Student: An isoleucine in a target loop is surrounded by side chains from both helices of this 86-residue minibinder. The target is the C-type lectin lectoxin-Lio2 from Erythrolamprus poecilogyrus.

Target sequence: DPQCLPGWSSSDGYCYKVFKEYKRWDDAEMFCRQEVEGGHLVSIHSKTEAKFLARLVFRKFILLNVWIGLSSPGKHGIWRWSDGSSFYYTSWAFGEPNNFLWNEYCVGLMSITGHRKWSDQNCRSKRYFICKAQPQSEGSTW

Starting binder: SEEEEREREMLPIVREYLRELMKWFNKLYRQPRPDPEDLADARNALRVARNAIQRTNFSEEDYRDLMAAYDYLSALFDRIARRAAQ

In silico complex, binder last:
Amino acid sequence: DPQCLPGWSSSDGYCYKVFKEYKRWDDAEMFCRQEVEGGHLVSIHSKTEAKFLARLVFRKFILLNVWIGLSSPGKHGIWRWSDGSSFYYTSWAFGEPNNFLWNEYCVGLMSITGHRKWSDQNCRSKRYFICKAQPQSEGSTW
Amino acid sequence: SEEEEREREMLPIVREYLRELMKWFNKLYRQPRPDPEDLADARNALRVARNAIQRTNFSEEDYRDLMAAYDYLSALFDRIARRAAQ
Repeated sequence: DPQCLPGWSSSDGYCYKVFKEYKRWDDAEMFCRQEVEGGHLVSIHSKTEAKFLARLVFRKFILLNVWIGLSSPGKHGIWRWSDGSSFYYTSWAFGEPNNFLWNEYCVGLMSITGHRKWSDQNCRSKRYFICKAQPQSEGSTW
Repeated sequence: SEEEEREREMLPIVREYLRELMKWFNKLYRQPRPDPEDLADARNALRVARNAIQRTNFSEEDYRDLMAAYDYLSALFDRIARRAAQ
């Protein structure tokens, strides 16, 4: 798609890229913000978007969990997307979330569910991750 | 060699995958009627694990250890699936 940077994949008006770099959740979020204007760890708002992301990860042959942009900063059970979008769609794996009593929680796609379902995880774990951004405007006249 | 480095890197990855699968299967086993989507995902995860074990040139000892864990998980899944079909 000409509206996404090279190496990014287009779906439903957004651009996505899987980064095979091990980073803690916060570092991965910062990476996405620095990598592209308006970039964040991926937010997920529909089953269609979730399936697209699972296919994207599958093509990279990733066997382990992958960070997404969901976390619970400072409050148990109050989940927020790092890009500020509304949180109402969920795809928790059975029995998740399950680490309520321990500090900040971050969320990854569970590899054993084919990266379609979510699990809360220790934010300090280093994992691959997915960035999401709106299409970049390259209509510069200068 | 690059093959020896890849085999070393793959061992902890496959072990973690099997460990996570064990935890998940134990949760599934406690469900009287697991979601059919979960059962399909579990079956696919077993296929992925077996392929990873068989396509990586592990030492004979590591291969046997990984396959023993896989065989246990496969049997557990069969019990889960049989109960769900009843």

How does the binder sit around that isoleucine?

Tutor: The structures and effects here are all model predictions, untested by experiment. That residue is target I112, and binder Y17, E20, L21, W24 and A45 pack against it. The binder's first helix also covers target L63, L64 and F94, while its second brings acidic groups to target R116 and K117.

Student: What does I13V+Y17E+K27W do?

Tutor: Predicted affinity falls sharply. In the start, binder I13 touches target L63 and L64, Y17 lies against target L63, S111 and I112, and K27 meets target F94 and E96. This candidate cannot be placed reliably. A charge beside L63 and I112 may be costly, but no swap is isolated.

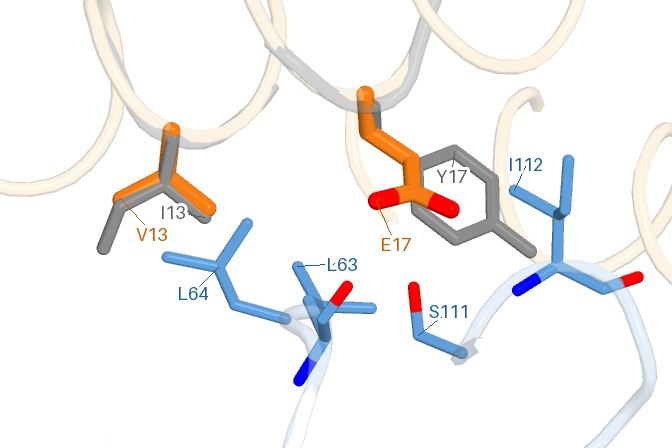
Y17E and I13V are laid onto the earlier pose, with old side chains gray, new ones orange, and target L63, L64, S111 and I112 blue. In every panel, a dashed line is a polar contact in that particular model; the text goes by what most predictions agree on, which may be fewer bonds.

Student: And I13V+Y17L+D38R?

Tutor: The modelled interaction gets much weaker, with no dependable pose. Both side chains facing target L63 shrink, and binder D38, which forms a salt bridge with target K117, turns positive. Poorer packing and repulsion could both contribute.

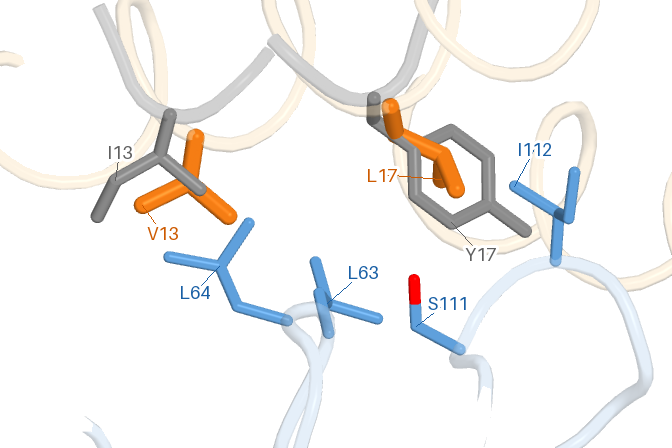
Y17L and I13V appear with target L63, L64, S111 and I112.

Student: What about E37M, in the second helix?

Tutor: It is predicted to be neutral, so the start stays. The glutamate only grazes target K47, R116 and K117, and methionine just brushes R116, so there seems little to lose or gain.

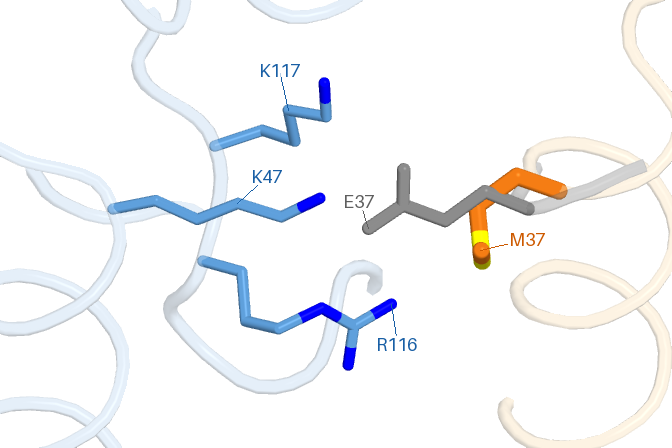
E37M is shown near target K47, R116 and K117.

Student: How does D38K fare?

Tutor: It is predicted to be strongly deleterious, and its placement is uncertain. Lysine replaces the acidic partner of target K117 with a like charge. As a lone swap, it suggests that the charge pairing matters, which also fits the candidate containing D38R.

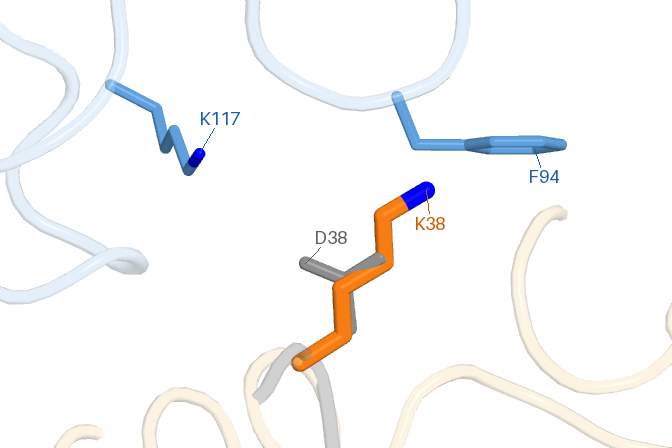
D38K is drawn with target F94 and K117.

Student: What happens with E16R+K27R?

Tutor: Predicted affinity falls. Binder E16 originally rests on target L64, while K27 packs against target F94 and pairs with E96. Arginine reverses the first charge and keeps the second, but without a trustworthy pose the cause stays open.

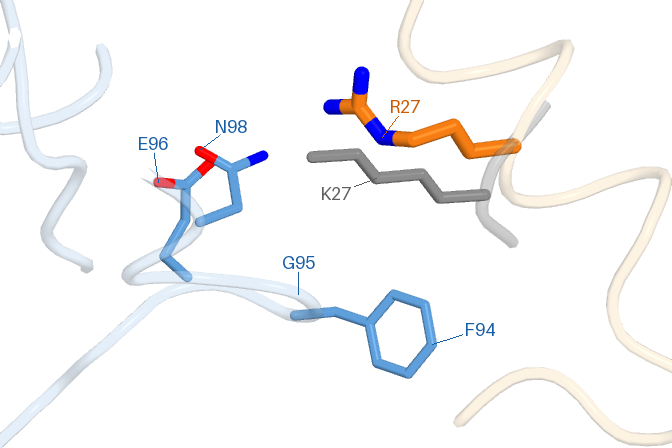
K27R appears beside target F94, G95, E96 and N98.

Student: And E16K+L21I?

Tutor: The pair is predicted to impair binding, and the new contacts are unresolved. The charge beside target L64 flips, and the leucine against target I112 becomes isoleucine, which branches closer to the backbone and suits a helix less well. Either could matter.

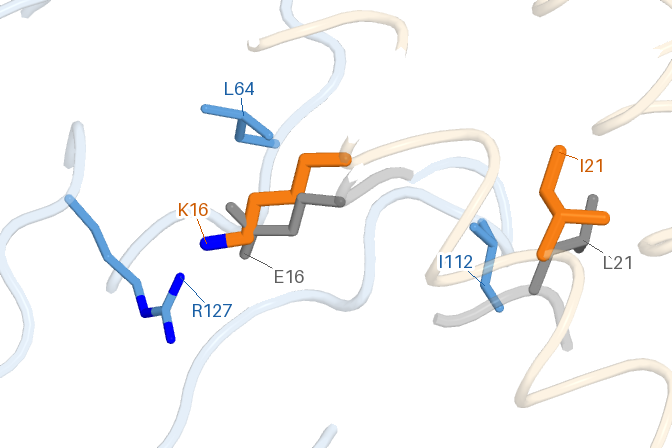
E16K and L21I are shown with target L64, I112 and R127.

Student: What comes of Y17K+A45R?

Tutor: Predicted affinity drops steeply, and no convincing pose emerges. Both original residues touch target I112, from different helices. Long, charged replacements probably suit that nonpolar side chain poorly, and arginine may not fit where alanine does.

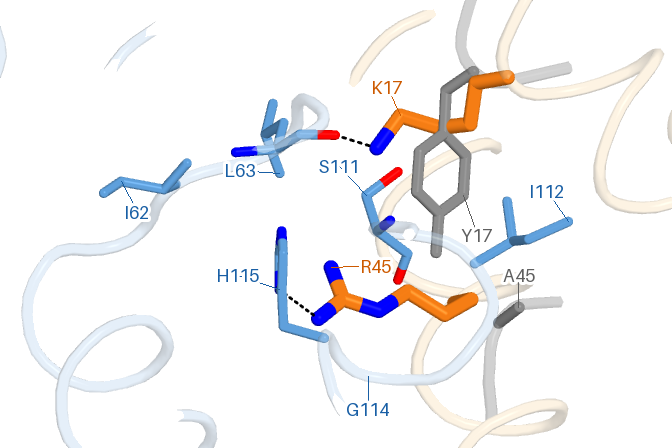
Y17K and A45R appear among target residues including I62, L63, S111 and I112.

Student: What does D41E do?

Tutor: The modelled interaction gets weaker. Binder D41 packs against target T113 and forms a salt bridge with R116. Glutamate keeps the charge but adds a carbon, so reach seems to matter, although the new geometry is uncertain.

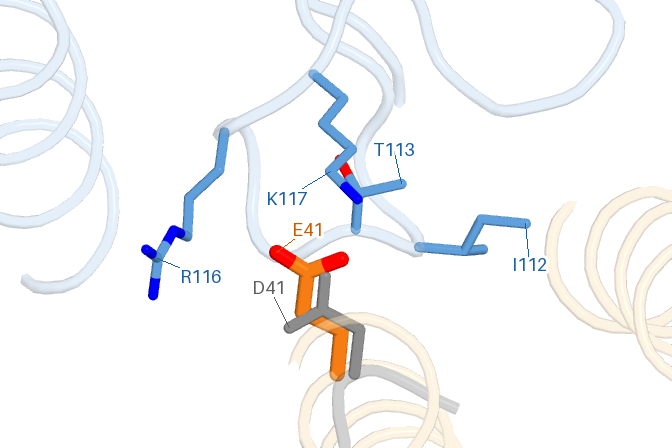
D41E is drawn with target I112, T113, R116 and K117.

Student: How about Y17A+K27W?

Tutor: This candidate is predicted to impair binding severely and has no reliable placement. Alanine removes the ring lying on target L63, S111 and I112, while tryptophan replaces the lysine beside target F94. The pair alone cannot separate those effects.

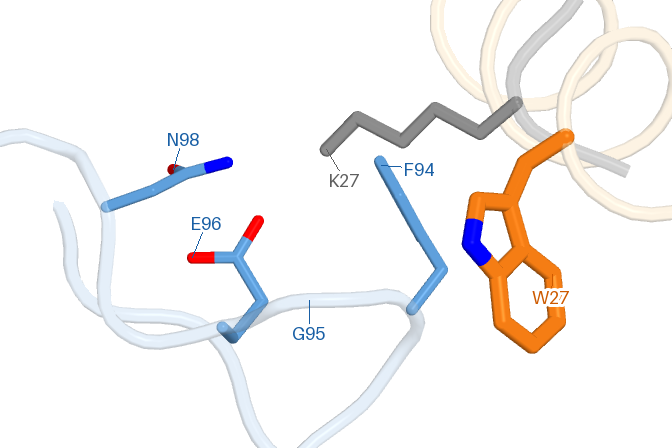
K27W is shown with target F94, G95, E96 and N98.

Student: And Y17F?

Tutor: Predicted affinity falls, so the start is still the best design so far. Phenylalanine keeps the ring that meets target L63, S111 and I112 and lacks only the hydroxyl. That group apparently contributes, but the original packing doesn't explain how, and the new pose is unsettled.

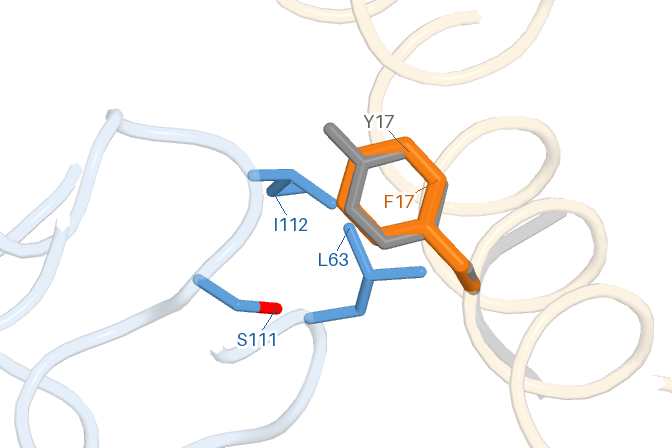
Y17F appears with target L63, S111 and I112.

Student: What does K27W do alone?

Tutor: Predicted affinity rises, making this the best design so far. Tryptophan keeps the contact with target F94, although the salt bridge to target E96 goes, as does binder Q31's contact with F94. A larger nonpolar surface against the phenyl ring plausibly outweighs those losses. This also points to Y17A as the harmful part of Y17A+K27W.

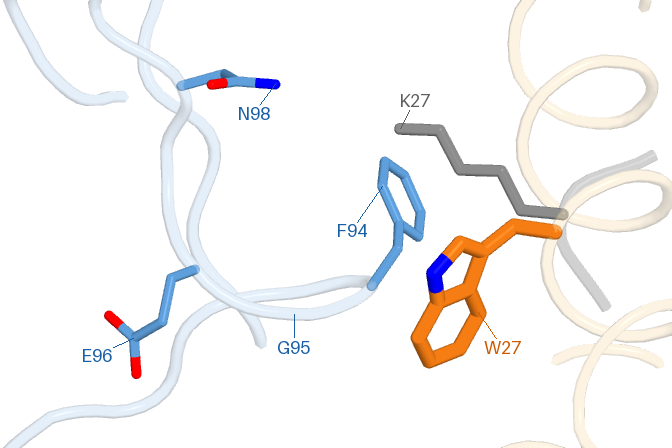
K27W is drawn beside target F94, G95, E96 and N98.

Student: With W27 carried forward, what about E16D+E20R?

Tutor: It is predicted to be deleterious. In this background binder E16 only skims target R127, and aspartate makes no lasting contact. Binder E20 hydrogen-bonds to target N65 and packs against I112. Arginine keeps both contacts and adds hydrogen bonds to target S111 and the L63 backbone, so the contacts don't explain the decline.

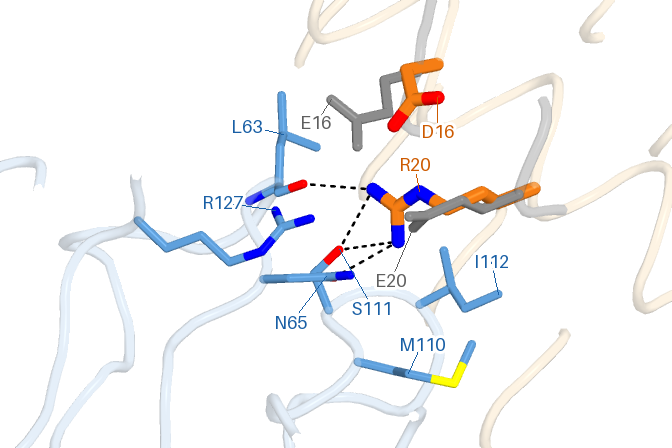
E20R and E16D appear with target L63, N65, M110, S111, I112 and R127.

Student: And W27I?

Tutor: Predicted affinity is about unchanged, and W27 stays. Isoleucine also packs against target F94, and binder Q31 regains its contact there. Nonpolar contact seems to be what position 27 needs, with or without a ring.

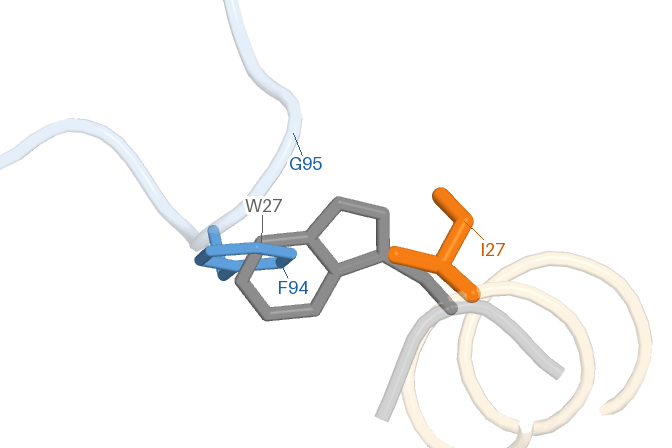
W27I is shown beside target F94 and G95.

Student: How does K23R+W24F fare?

Tutor: The modelled interaction gets stronger, and both swaps join the best design so far. Binder F24 keeps the tryptophan's contacts with target F94 and I112 but loses T113. Neither residue at position 23 touches the target steadily, while binder E37 gains a salt bridge to target R116. Neither swap can take the credit alone.

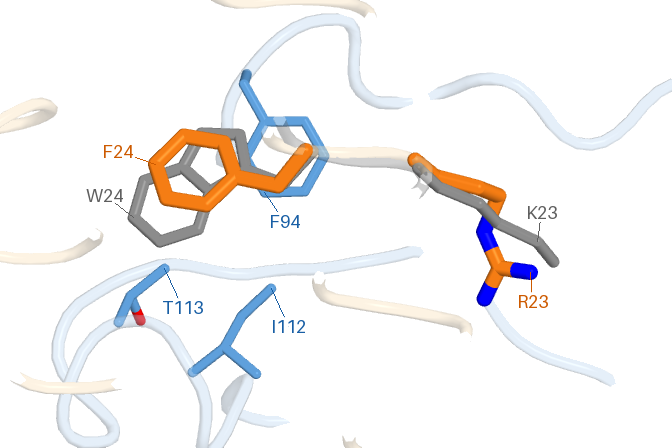
W24F and K23R are drawn with target F94, I112 and T113.

Student: What happens with Y17M+F24M+V48A?

Tutor: Predicted affinity falls a long way. Binder M17 keeps target I112 but loses L63 and S111, and M24 keeps target F94 but trades I112 for M110. Shortening binder V48 gives up target I62 for a glancing touch on I112. The binder shifts, bringing its E20 onto target M110 and its F25 and L28 onto target F94, while its E37 and D38 lose their salt bridges. The original side chains may together hold the helices in position.

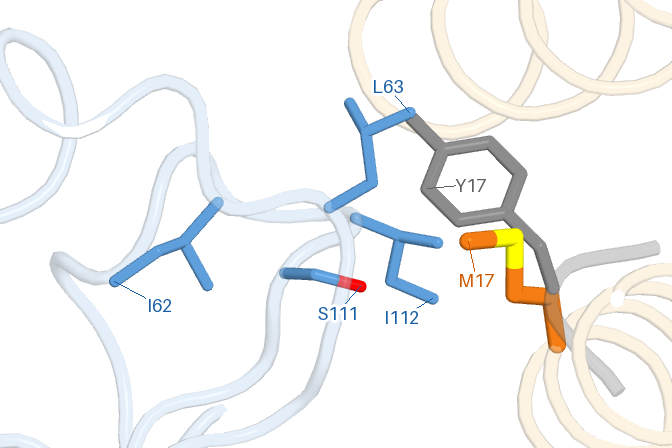
Y17M appears with target I62, L63, S111 and I112.

Student: And L21F+R23H?

Tutor: The modelled interaction gets far weaker. Binder F21 packs against target I112 as leucine does, and H23 gains a contact with target F94. Crowding by the rigid ring at 21 is conceivable, but the contacts don't account for the loss.

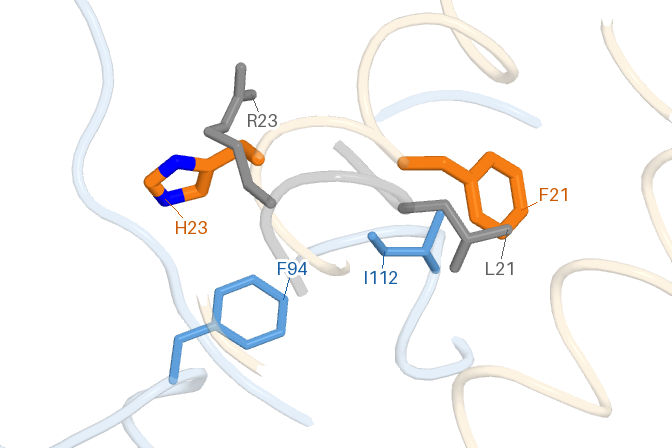
L21F and R23H are shown with target F94 and I112.

Student: What does E7I+L21M+F24W do?

Tutor: It is predicted to improve binding, and all three swaps are kept. Binder W24 retains target F94 and I112, regains T113 and hydrogen-bonds to the A93 backbone, which a phenylalanine side chain cannot do. Binder M21 touches I112 more lightly than leucine, and position 7 has no steady contact either way.

Elsewhere, binder R23 now packs against target F94, W27 hydrogen-bonds to that residue's backbone, and binder D35 replaces E37 as a partner of target K117. Since W24F also belongs to a favorable candidate, the preferred ring may depend on its neighbors.

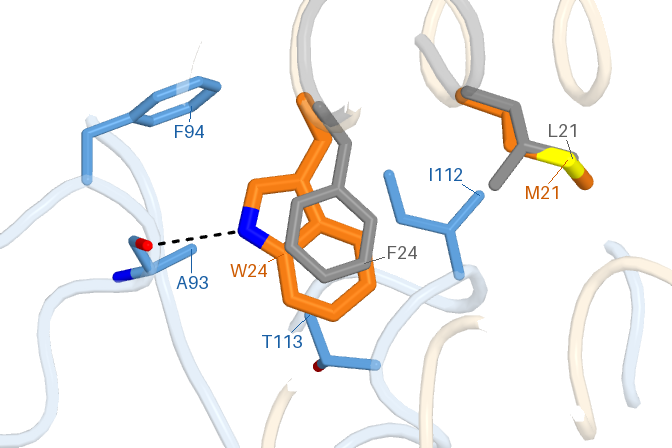
F24W and L21M appear with target A93, F94, I112 and T113.

Student: Which design is best overall?

Tutor: That one, which differs from the start by E7I+L21M+K23R+K27W. Its predicted binding is far stronger, and its interface is modelled with confidence.

Final binder: SEEEERIREMLPIVREYLREMMRWFNWLYRQPRPDPEDLADARNALRVARNAIQRTNFSEEDYRDLMAAYDYLSALFDRIARRAAQ

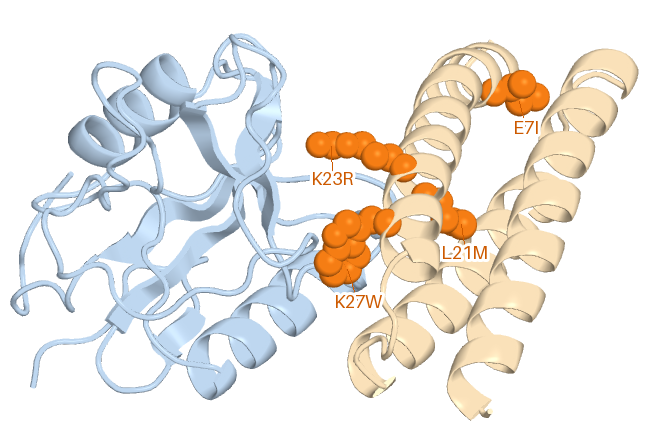
The whole final complex shows the target in pale blue and the binder in pale orange, with side chains that differ from the start as orange spheres.

Student: So what does this target want from a binder?

Tutor: The predictions favor nonpolar cover over target I62, L63, L64 and I112. Tyrosine at binder position 17 is central, hydroxyl included. I13, a small A45 and V48 surround it, and E20 adds a hydrogen bond to target N65, though these four change only in combinations. Around target F94, they favor an aromatic ring at binder position 24 and a sizeable hydrophobic residue, tryptophan or isoleucine, at 27. Opposite target K117 and R116, they favor aspartates at binder positions 38 and 41.

They disfavor replacing Y17, putting a positive charge at 38 and lengthening the acid at 41. Less certainly, since the evidence comes from combined swaps, they also argue against arginine at 20 or 45, phenylalanine at 21 and a positive charge at 16.